# Shaping a Minibinder Against MED27

A leucine in a loop of MED27, from the mussel Mytilus, offered a hydrophobic knob around which a binder could gather its side chains. The starting design, an 88-residue minibinder, covered this leucine and a nearby phenylalanine with two helices. Every structure and binding outcome described here was computed, and none came from experiment.

Target sequence, possibly one domain of the protein: MTLNLFPSTNETTVETVLNSLEKHLPDTSITVSRPNGSSCVLQITLSKTLKAVCVLRGFLIEYVNVKGYNEDFLSNDGKIDLWSKSRYKVFEKVSDLMMAGIQHYYYPQMPEITIRTFIQQWFNSYKTLFSAPCSKCGKHLQGGLPPVWRDFRTLAPLHDGCR

Starting binder sequence: GEEEKRKRIREKLEDYKNFAPLLLLIIGRFEKTPKGLKIIRSYLKVFKEYIKELKAEADDDDKDVLDQLDALLKFVDKQAKKLGLNVN

Backbone model:
């Protein structure tokens, strides 16, 4: 049974969801490309903190590579470089932890919720990477790193050694 | 033992050397506001404490490690002085 008396062009595309997210996330910029026509590549920037490239299959994020806001994702020939690691150890670590976040928010039966929750909650929680102290020890720096971990339930920032 | 201790010290030294360029990024991000300067001071103070701790743990005759830790201390003091921050 349908309750929609006025049918619309209700096409829920990745682009539509991402545009909606960007409008509601003032520190986040999202650029979408489809270099081979089907797979989607996102470039996401958290203002003055970090950038990421994400590879999507449908609504599901398969891969994330994180770099600093002063870095780029360009290869020598000007094409998007998905694979080169950040020159900063902190962003290599954040890349690994983003992959853990993908697994935590993996709801394949609800793919729009999956990508919306990951970007809006997990990814966006890193806007405080350098500014928030660890929720356990109260300090910004431990062992050469800021609090790179986020609690899956509360999103509280924690050092790797404090979690 | 002694070999594991020396390996641990060298690993920490590398972590601290890797943090120094990141600290410059953090400084550039936050130096323009009083709240940001407090964040920078927190990073500088803790980093200086960690460098001093590691220097105290290092063997007195390991000149390469001690020279690099002294260079890191000078780096921290230089950044603090440029910004008018007390990290002692």
């Amino acid at each position: 049974m349908t309750l929609n008396l006025f049918p619309s062009t209700n096409e829920t595309t990745v682009e539509t969801v991402l545009n909606s997210l960007e409008k509601h996330l003032p520190d986040t910029s999202i650029t979408v490309s489809r270099p081979n026509g089907s797979s989607c590549v996102l470039q996401i920037t958290l203002s003055k903190t970090l950038k990421a490239v994400c590879v999507l299959r449908g609504f599901l994020i398969e891969y994330v590579n994180v770099k600093g806001y002063n870095e780029d994702f360009l290869s020598n020939d000007g094409k998007i470089d998905l694979w080169s690691k950040s020159r900063y150890k902190v962003f290599e670590k954040v890349s690994d932890l983003m992959m853990a976040g993908i697994q935590h928010y993996y709801y394949p039966q609800m793919p729009e919720i999956t990508i919306r929750t990951f970007i809006q909650q997990w990814f966006n929680s890193y806007k405080t990477l350098f500014s928030a102290p660890c929720s356990k020890c109260g300090k910004h720096l431990q062992g050469g790193l800021p609090p790179v971990w986020r609690d899956f339930r509360t999103l509280a920032p924690l050092h790797d050694g404090c979690r | 033992g002694e070999e594991e201790k020396r390996k641990r010290i060298r690993e920490k030294l590398e972590d601290y050397k890797n943090f120094a360029p990141l600290l410059l990024l953090i400084i550039g991000r936050f130096e323009k506001t009083p709240k940001g300067l407090k964040i920078i001071r927190s990073y500088l103070k803790v980093f200086k404490e960690y460098i001093k701790e590691l220097k105290a743990e290092a063997d007195d005759d390991d000149k390469d490690v001690l020279d690099q830790l002294d260079a890191l201390l000078k780096f921290v003091d230089k950044q603090a002085k440029k910004l008018g921050l007390n990290v002692n």

Each variant was made from the running best, initially the starting design, and compared with it.

## 1. I39S

In a word, the prediction for I39S was worse, and by a wide margin. Ile39, in the binder's second helix, had rested against target Ser131 and His140. With serine there, the complex could not be modelled reliably, perhaps because a small polar side chain left that surface uncovered.

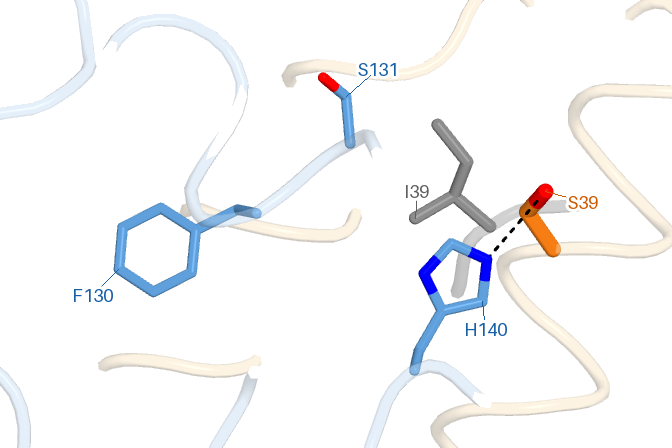
I39S beside target Phe130, Ser131 and His140, with the old side chain gray, the new one orange and target residues blue. Here and below, any dashes link polar atoms that lie close in one sampled model; the text counts only contacts that most of the models share.

## 2. F19R

Predicted binding deteriorated sharply after F19R. Phe19, in the binder's first helix, had lain against target Leu141 and Gly144, and the variant found no convincing placement. A flexible, charged arginine was probably a poor substitute for a flat ring on this nonpolar surface.

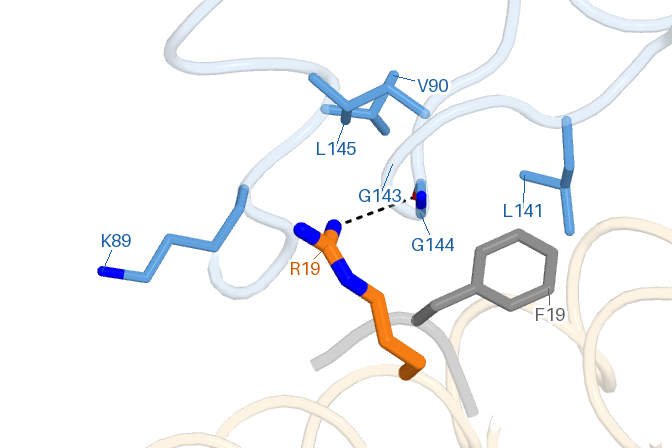
F19R with target Val90, Leu141, Gly144 and neighboring residues.

## 3. F30L and S42G

The variant carrying F30L and S42G, modelled with the target, seemed a much weaker binder. Binder Phe30 had contacted target Phe130 and Ser131, while binder Ser42 had hydrogen-bonded to target His140. No dependable complex emerged. Glycine lacks serine's hydroxyl and tends to loosen helices, but either substitution could have contributed.

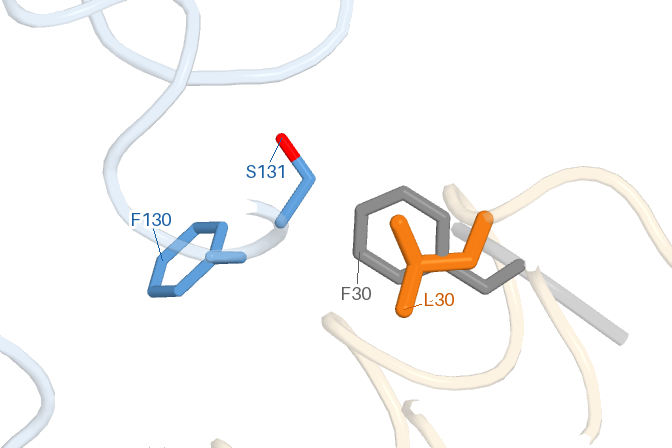
F30L beside target Phe130 and Ser131.

## 4. L22Q and Y50F

With L22Q and Y50F, the binder was predicted to hold the target far less tightly, and its position became uncertain. Binder Leu22 had nestled among target Tyr88, Val90 and Phe130, and binder Tyr50 had hydrogen-bonded to the backbone of target Leu141. Burying a polar amide and removing a hydroxyl were both plausible costs.

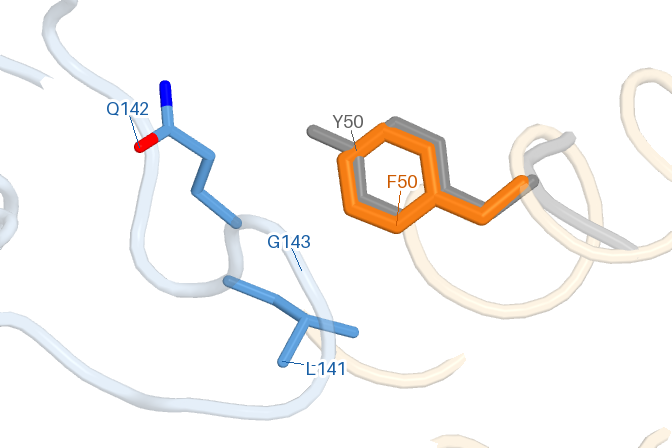
Y50F, overlaid on the earlier design's pose, near target Leu141, Gln142 and Gly143.

## 5. F19Y and Y50M

Computed binding after F19Y and Y50M was greatly reduced. Both original binder rings had touched target Leu141, so the substitutions altered its surroundings from both helices at once. The model was too uncertain to define new contacts, and the two effects could not be separated.

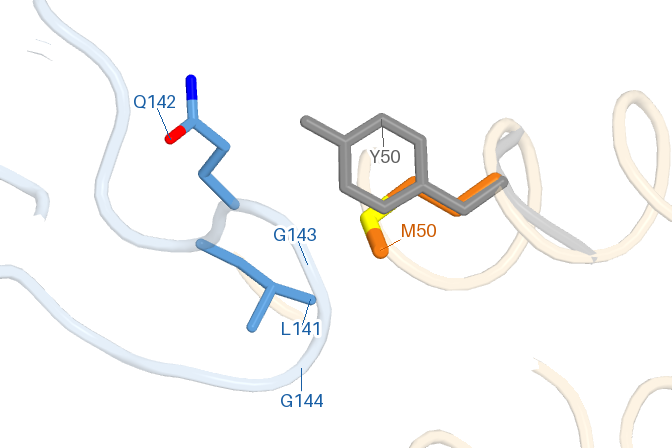
Y50M, overlaid on the earlier design's pose, near target Leu141 through Gly144.

## 6. L25I and R29Q

The computed verdict on L25I with R29Q was much worse. In the binder's first helix, Leu25 had met target Tyr69, Asn70 and Tyr88, and Arg29 had hydrogen-bonded to the backbone of target Lys48. The variant gave no trustworthy arrangement, possibly owing to isoleucine's different branching or glutamine's shorter reach.

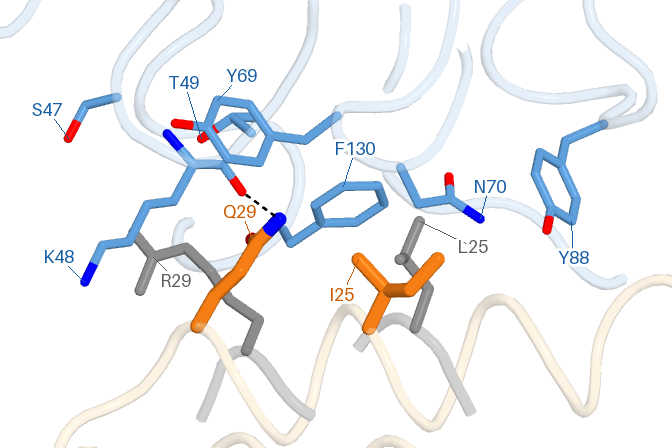
L25I and R29Q near target Lys48, Tyr69, Asn70 and Tyr88.

## 7. L22I and F30L

Predicted binding remained comparable after L22I and F30L. Binder Ile22 kept target Tyr88 and Val90 but lost Phe130, while binder Leu30 only grazed target Phe130 and Ser131. Tolerance of F30L here cast suspicion on S42G in variant 3, although that substitution was never tested alone. The starting design remained the running best.

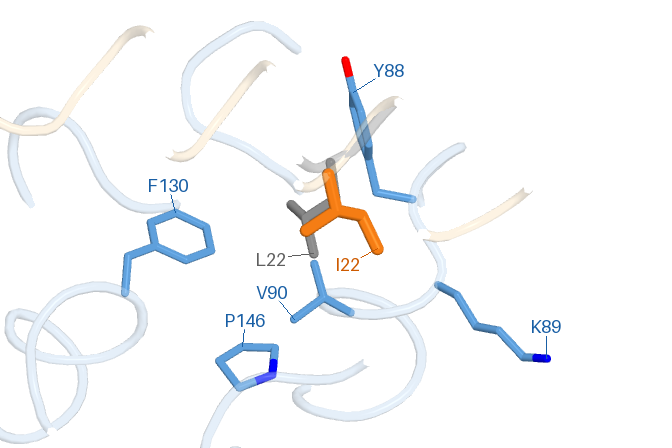
L22I among target Tyr88, Val90 and Phe130.

## 8. P21E and V46Q

Modelled in complex, the P21E and V46Q variant seemed a far stronger binder. Binder Pro21 had merely brushed target Tyr88, whereas Glu21 formed a salt bridge with target Arg87. Binder Gln46 preserved valine's contact with target Leu141, reached Lys139, and hydrogen-bonded to the backbone of His140 and Leu141. Elsewhere, binder Asp15 and Asn18 gained contacts with target Lys89 and Arg87, respectively.

Glutamine's amide suits the free backbone groups of a loop, and removing proline may have steadied the first helix. Neither substitution could claim sole credit, and both were carried into the new running best.

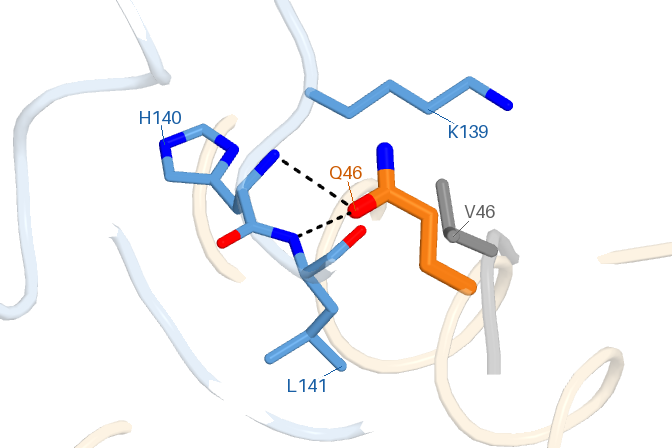
V46Q beside target Lys139, His140 and Leu141.

## 9. L22R and L25D

With L22R and L25D, the modelled binder appeared to bind far less tightly. Binder Arg22 still lay among target Tyr88, Val90, Phe91 and Phe130, as leucine had, but brought a charge into that hydrophobic pocket. Binder Asp25 lost leucine's contact with target Asn70 and found no lasting partner. Either the buried charge or the lost packing could have been responsible.

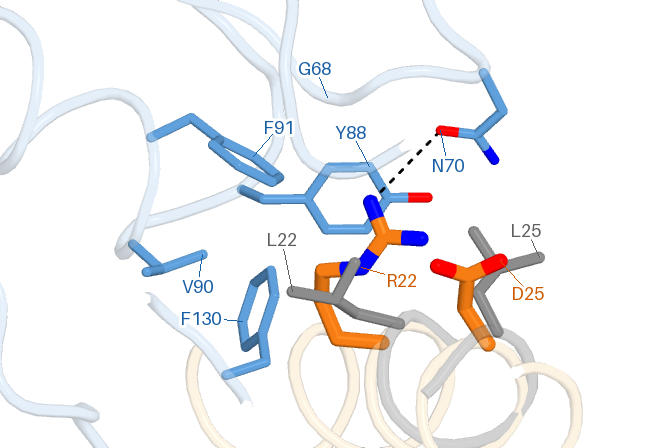
L22R and L25D near target Asn70, Tyr88, Val90, Phe91 and Phe130.

## 10. F30Y

Expected binding after F30Y was essentially unchanged. Binder Tyr30 kept the contact with target Ser131 but gave up Phe130, while binder Asp15 gained a salt bridge to target Lys89. As with leucine earlier, this position seemed accommodating. The substitution was not retained.

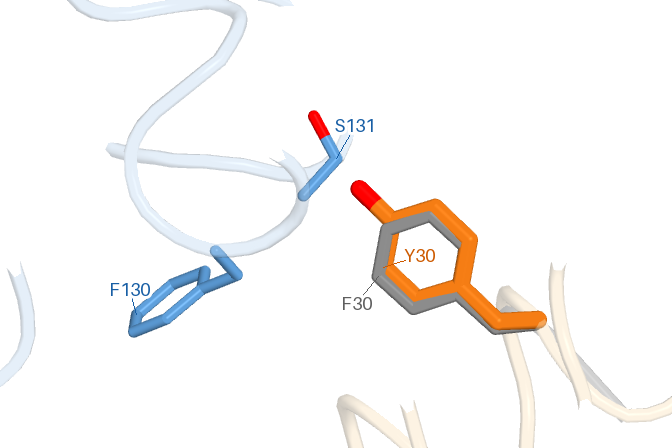
F30Y beside target Phe130 and Ser131.

## 11. L22V

In a word, the prediction for L22V was better. Binder Val22 retained target Tyr88, Val90 and Phe130, though it no longer reached Phe91. Target Lys89 gained a salt bridge with binder Asp15 and a backbone hydrogen bond with binder Asn18, while some contacts disappeared, including the hydrogen bond from binder Arg29 to target Lys48. The smaller hydrophobic side chain may have let the helix settle more favorably. L22V joined the running best.

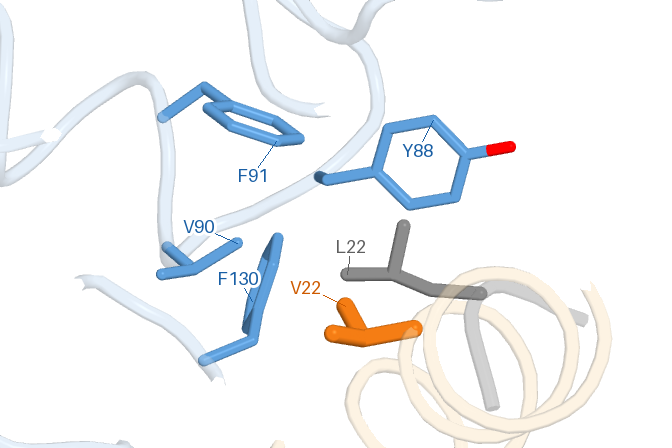
L22V among target Tyr88, Val90, Phe91 and Phe130.

## 12. Y43F

Modelled binding stayed comparable after Y43F. In the binder's second helix, Phe43 lost tyrosine's hydrogen bond to the backbone of target Phe130 but still pressed against Phe130, His140, Leu141 and Pro146. The ring apparently mattered more than its hydroxyl. The running best kept tyrosine.

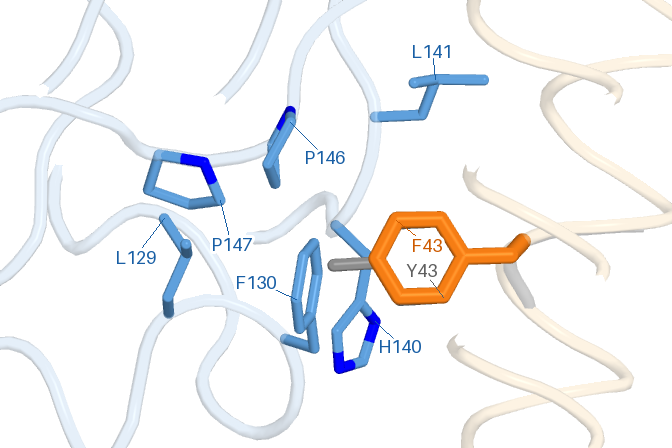
Y43F among target Phe130, His140, Leu141 and Pro146.

## 13. E21V and I26V

The E21V and I26V variant, as modelled, seemed a weaker binder. Binder Val21 still touched target Tyr88 but could not form glutamate's salt bridge with Arg87. Binder Val26, like isoleucine, contacted target Phe130. The missing bridge was one possible cause, but the shorter side chain at 26 or valine's modest helix propensity could also have mattered.

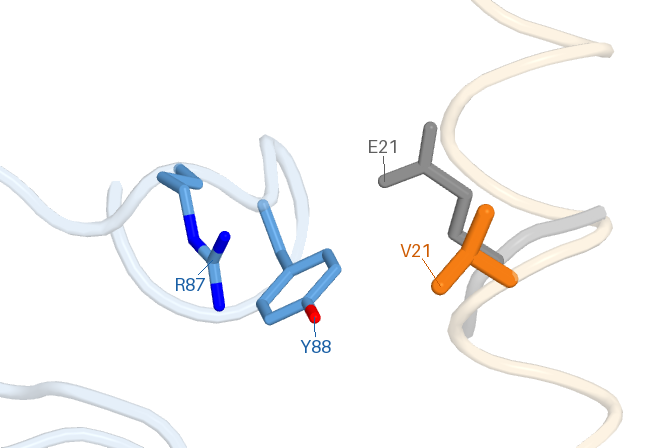
E21V beside target Arg87 and Tyr88.

## 14. F19Y

With F19Y alone, the binder was predicted to bind far less tightly. Binder Tyr19 touched target Leu141 and Gly144 just as phenylalanine had, and binder Asn18 lost contact with target Tyr88. These contacts hardly explained so large a decline, though the hydroxyl may have been costly to bury. The result suggested that F19Y had also hurt variant 5.

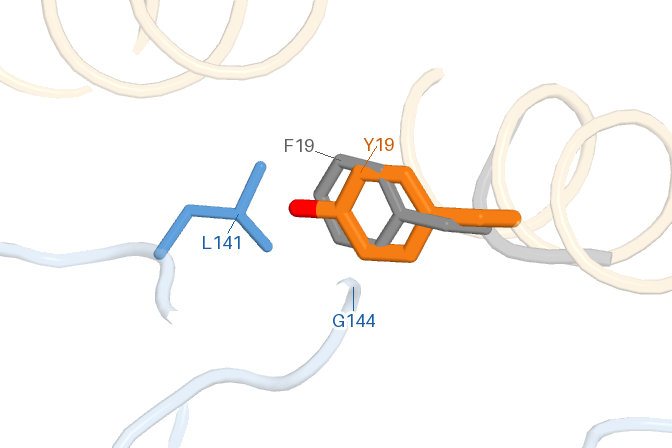
F19Y beside target Leu141 and Gly144.

## 15. E21N and Y50L

Predicted binding after E21N and Y50L was about the same. Binder Asn21 kept target Tyr88 but lost the bridge to Arg87. Binder Leu50 kept target Leu141 but lost Gln142 and Gly143, including a backbone hydrogen bond. Unless the substitutions offset each other, neither polar interaction was essential, making the salt bridge alone a doubtful explanation for variants 8 and 13. Neither substitution was retained.

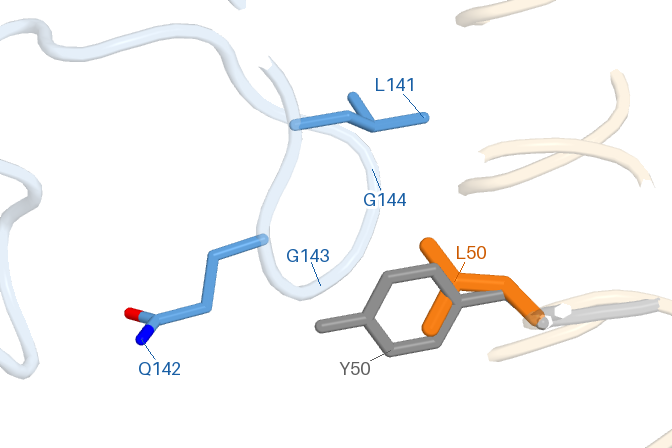
Y50L near target Leu141, Gln142, Gly143 and Gly144.

## What the target wants from a binder

The overall best was variant 11, carrying P21E, L22V and V46Q. It was predicted to bind far better than the starting design, with a confidently modelled interface.

Final binder sequence: GEEEKRKRIREKLEDYKNFAEVLLLIIGRFEKTPKGLKIIRSYLKQFKEYIKELKAEADDDDKDVLDQLDALLKFVDKQAKKLGLNVN

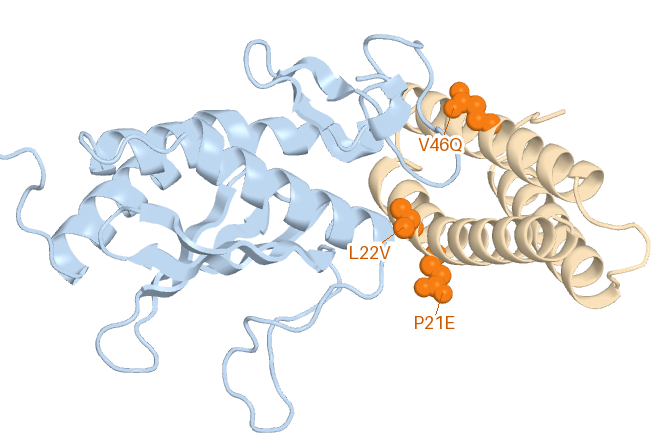
The final complex, with the target pale blue, the binder pale orange, and the P21E, L22V and V46Q side chains as orange spheres.

The predictions favored hydrophobic cover over target Leu141 and Phe130. On the binder, that meant phenylalanine at 19, an aromatic ring at 43, and a nonpolar residue at 22, where valine did best. Binder Ile39 was worth preserving, as were Leu25, Ile26, Arg29 and Ser42, although the evidence for that group came only from paired substitutions.

Around this core, the predictions favored binder Gln46, bonding to the target's loop backbone, together with a polar replacement for Pro21. Binder positions 30 and 50 accepted some other bulky side chains. The changes to avoid were a charge or hydroxyl at 19, serine at 39 and, less certainly, polar or charged residues at 22, aspartate at 25 and glycine at 42.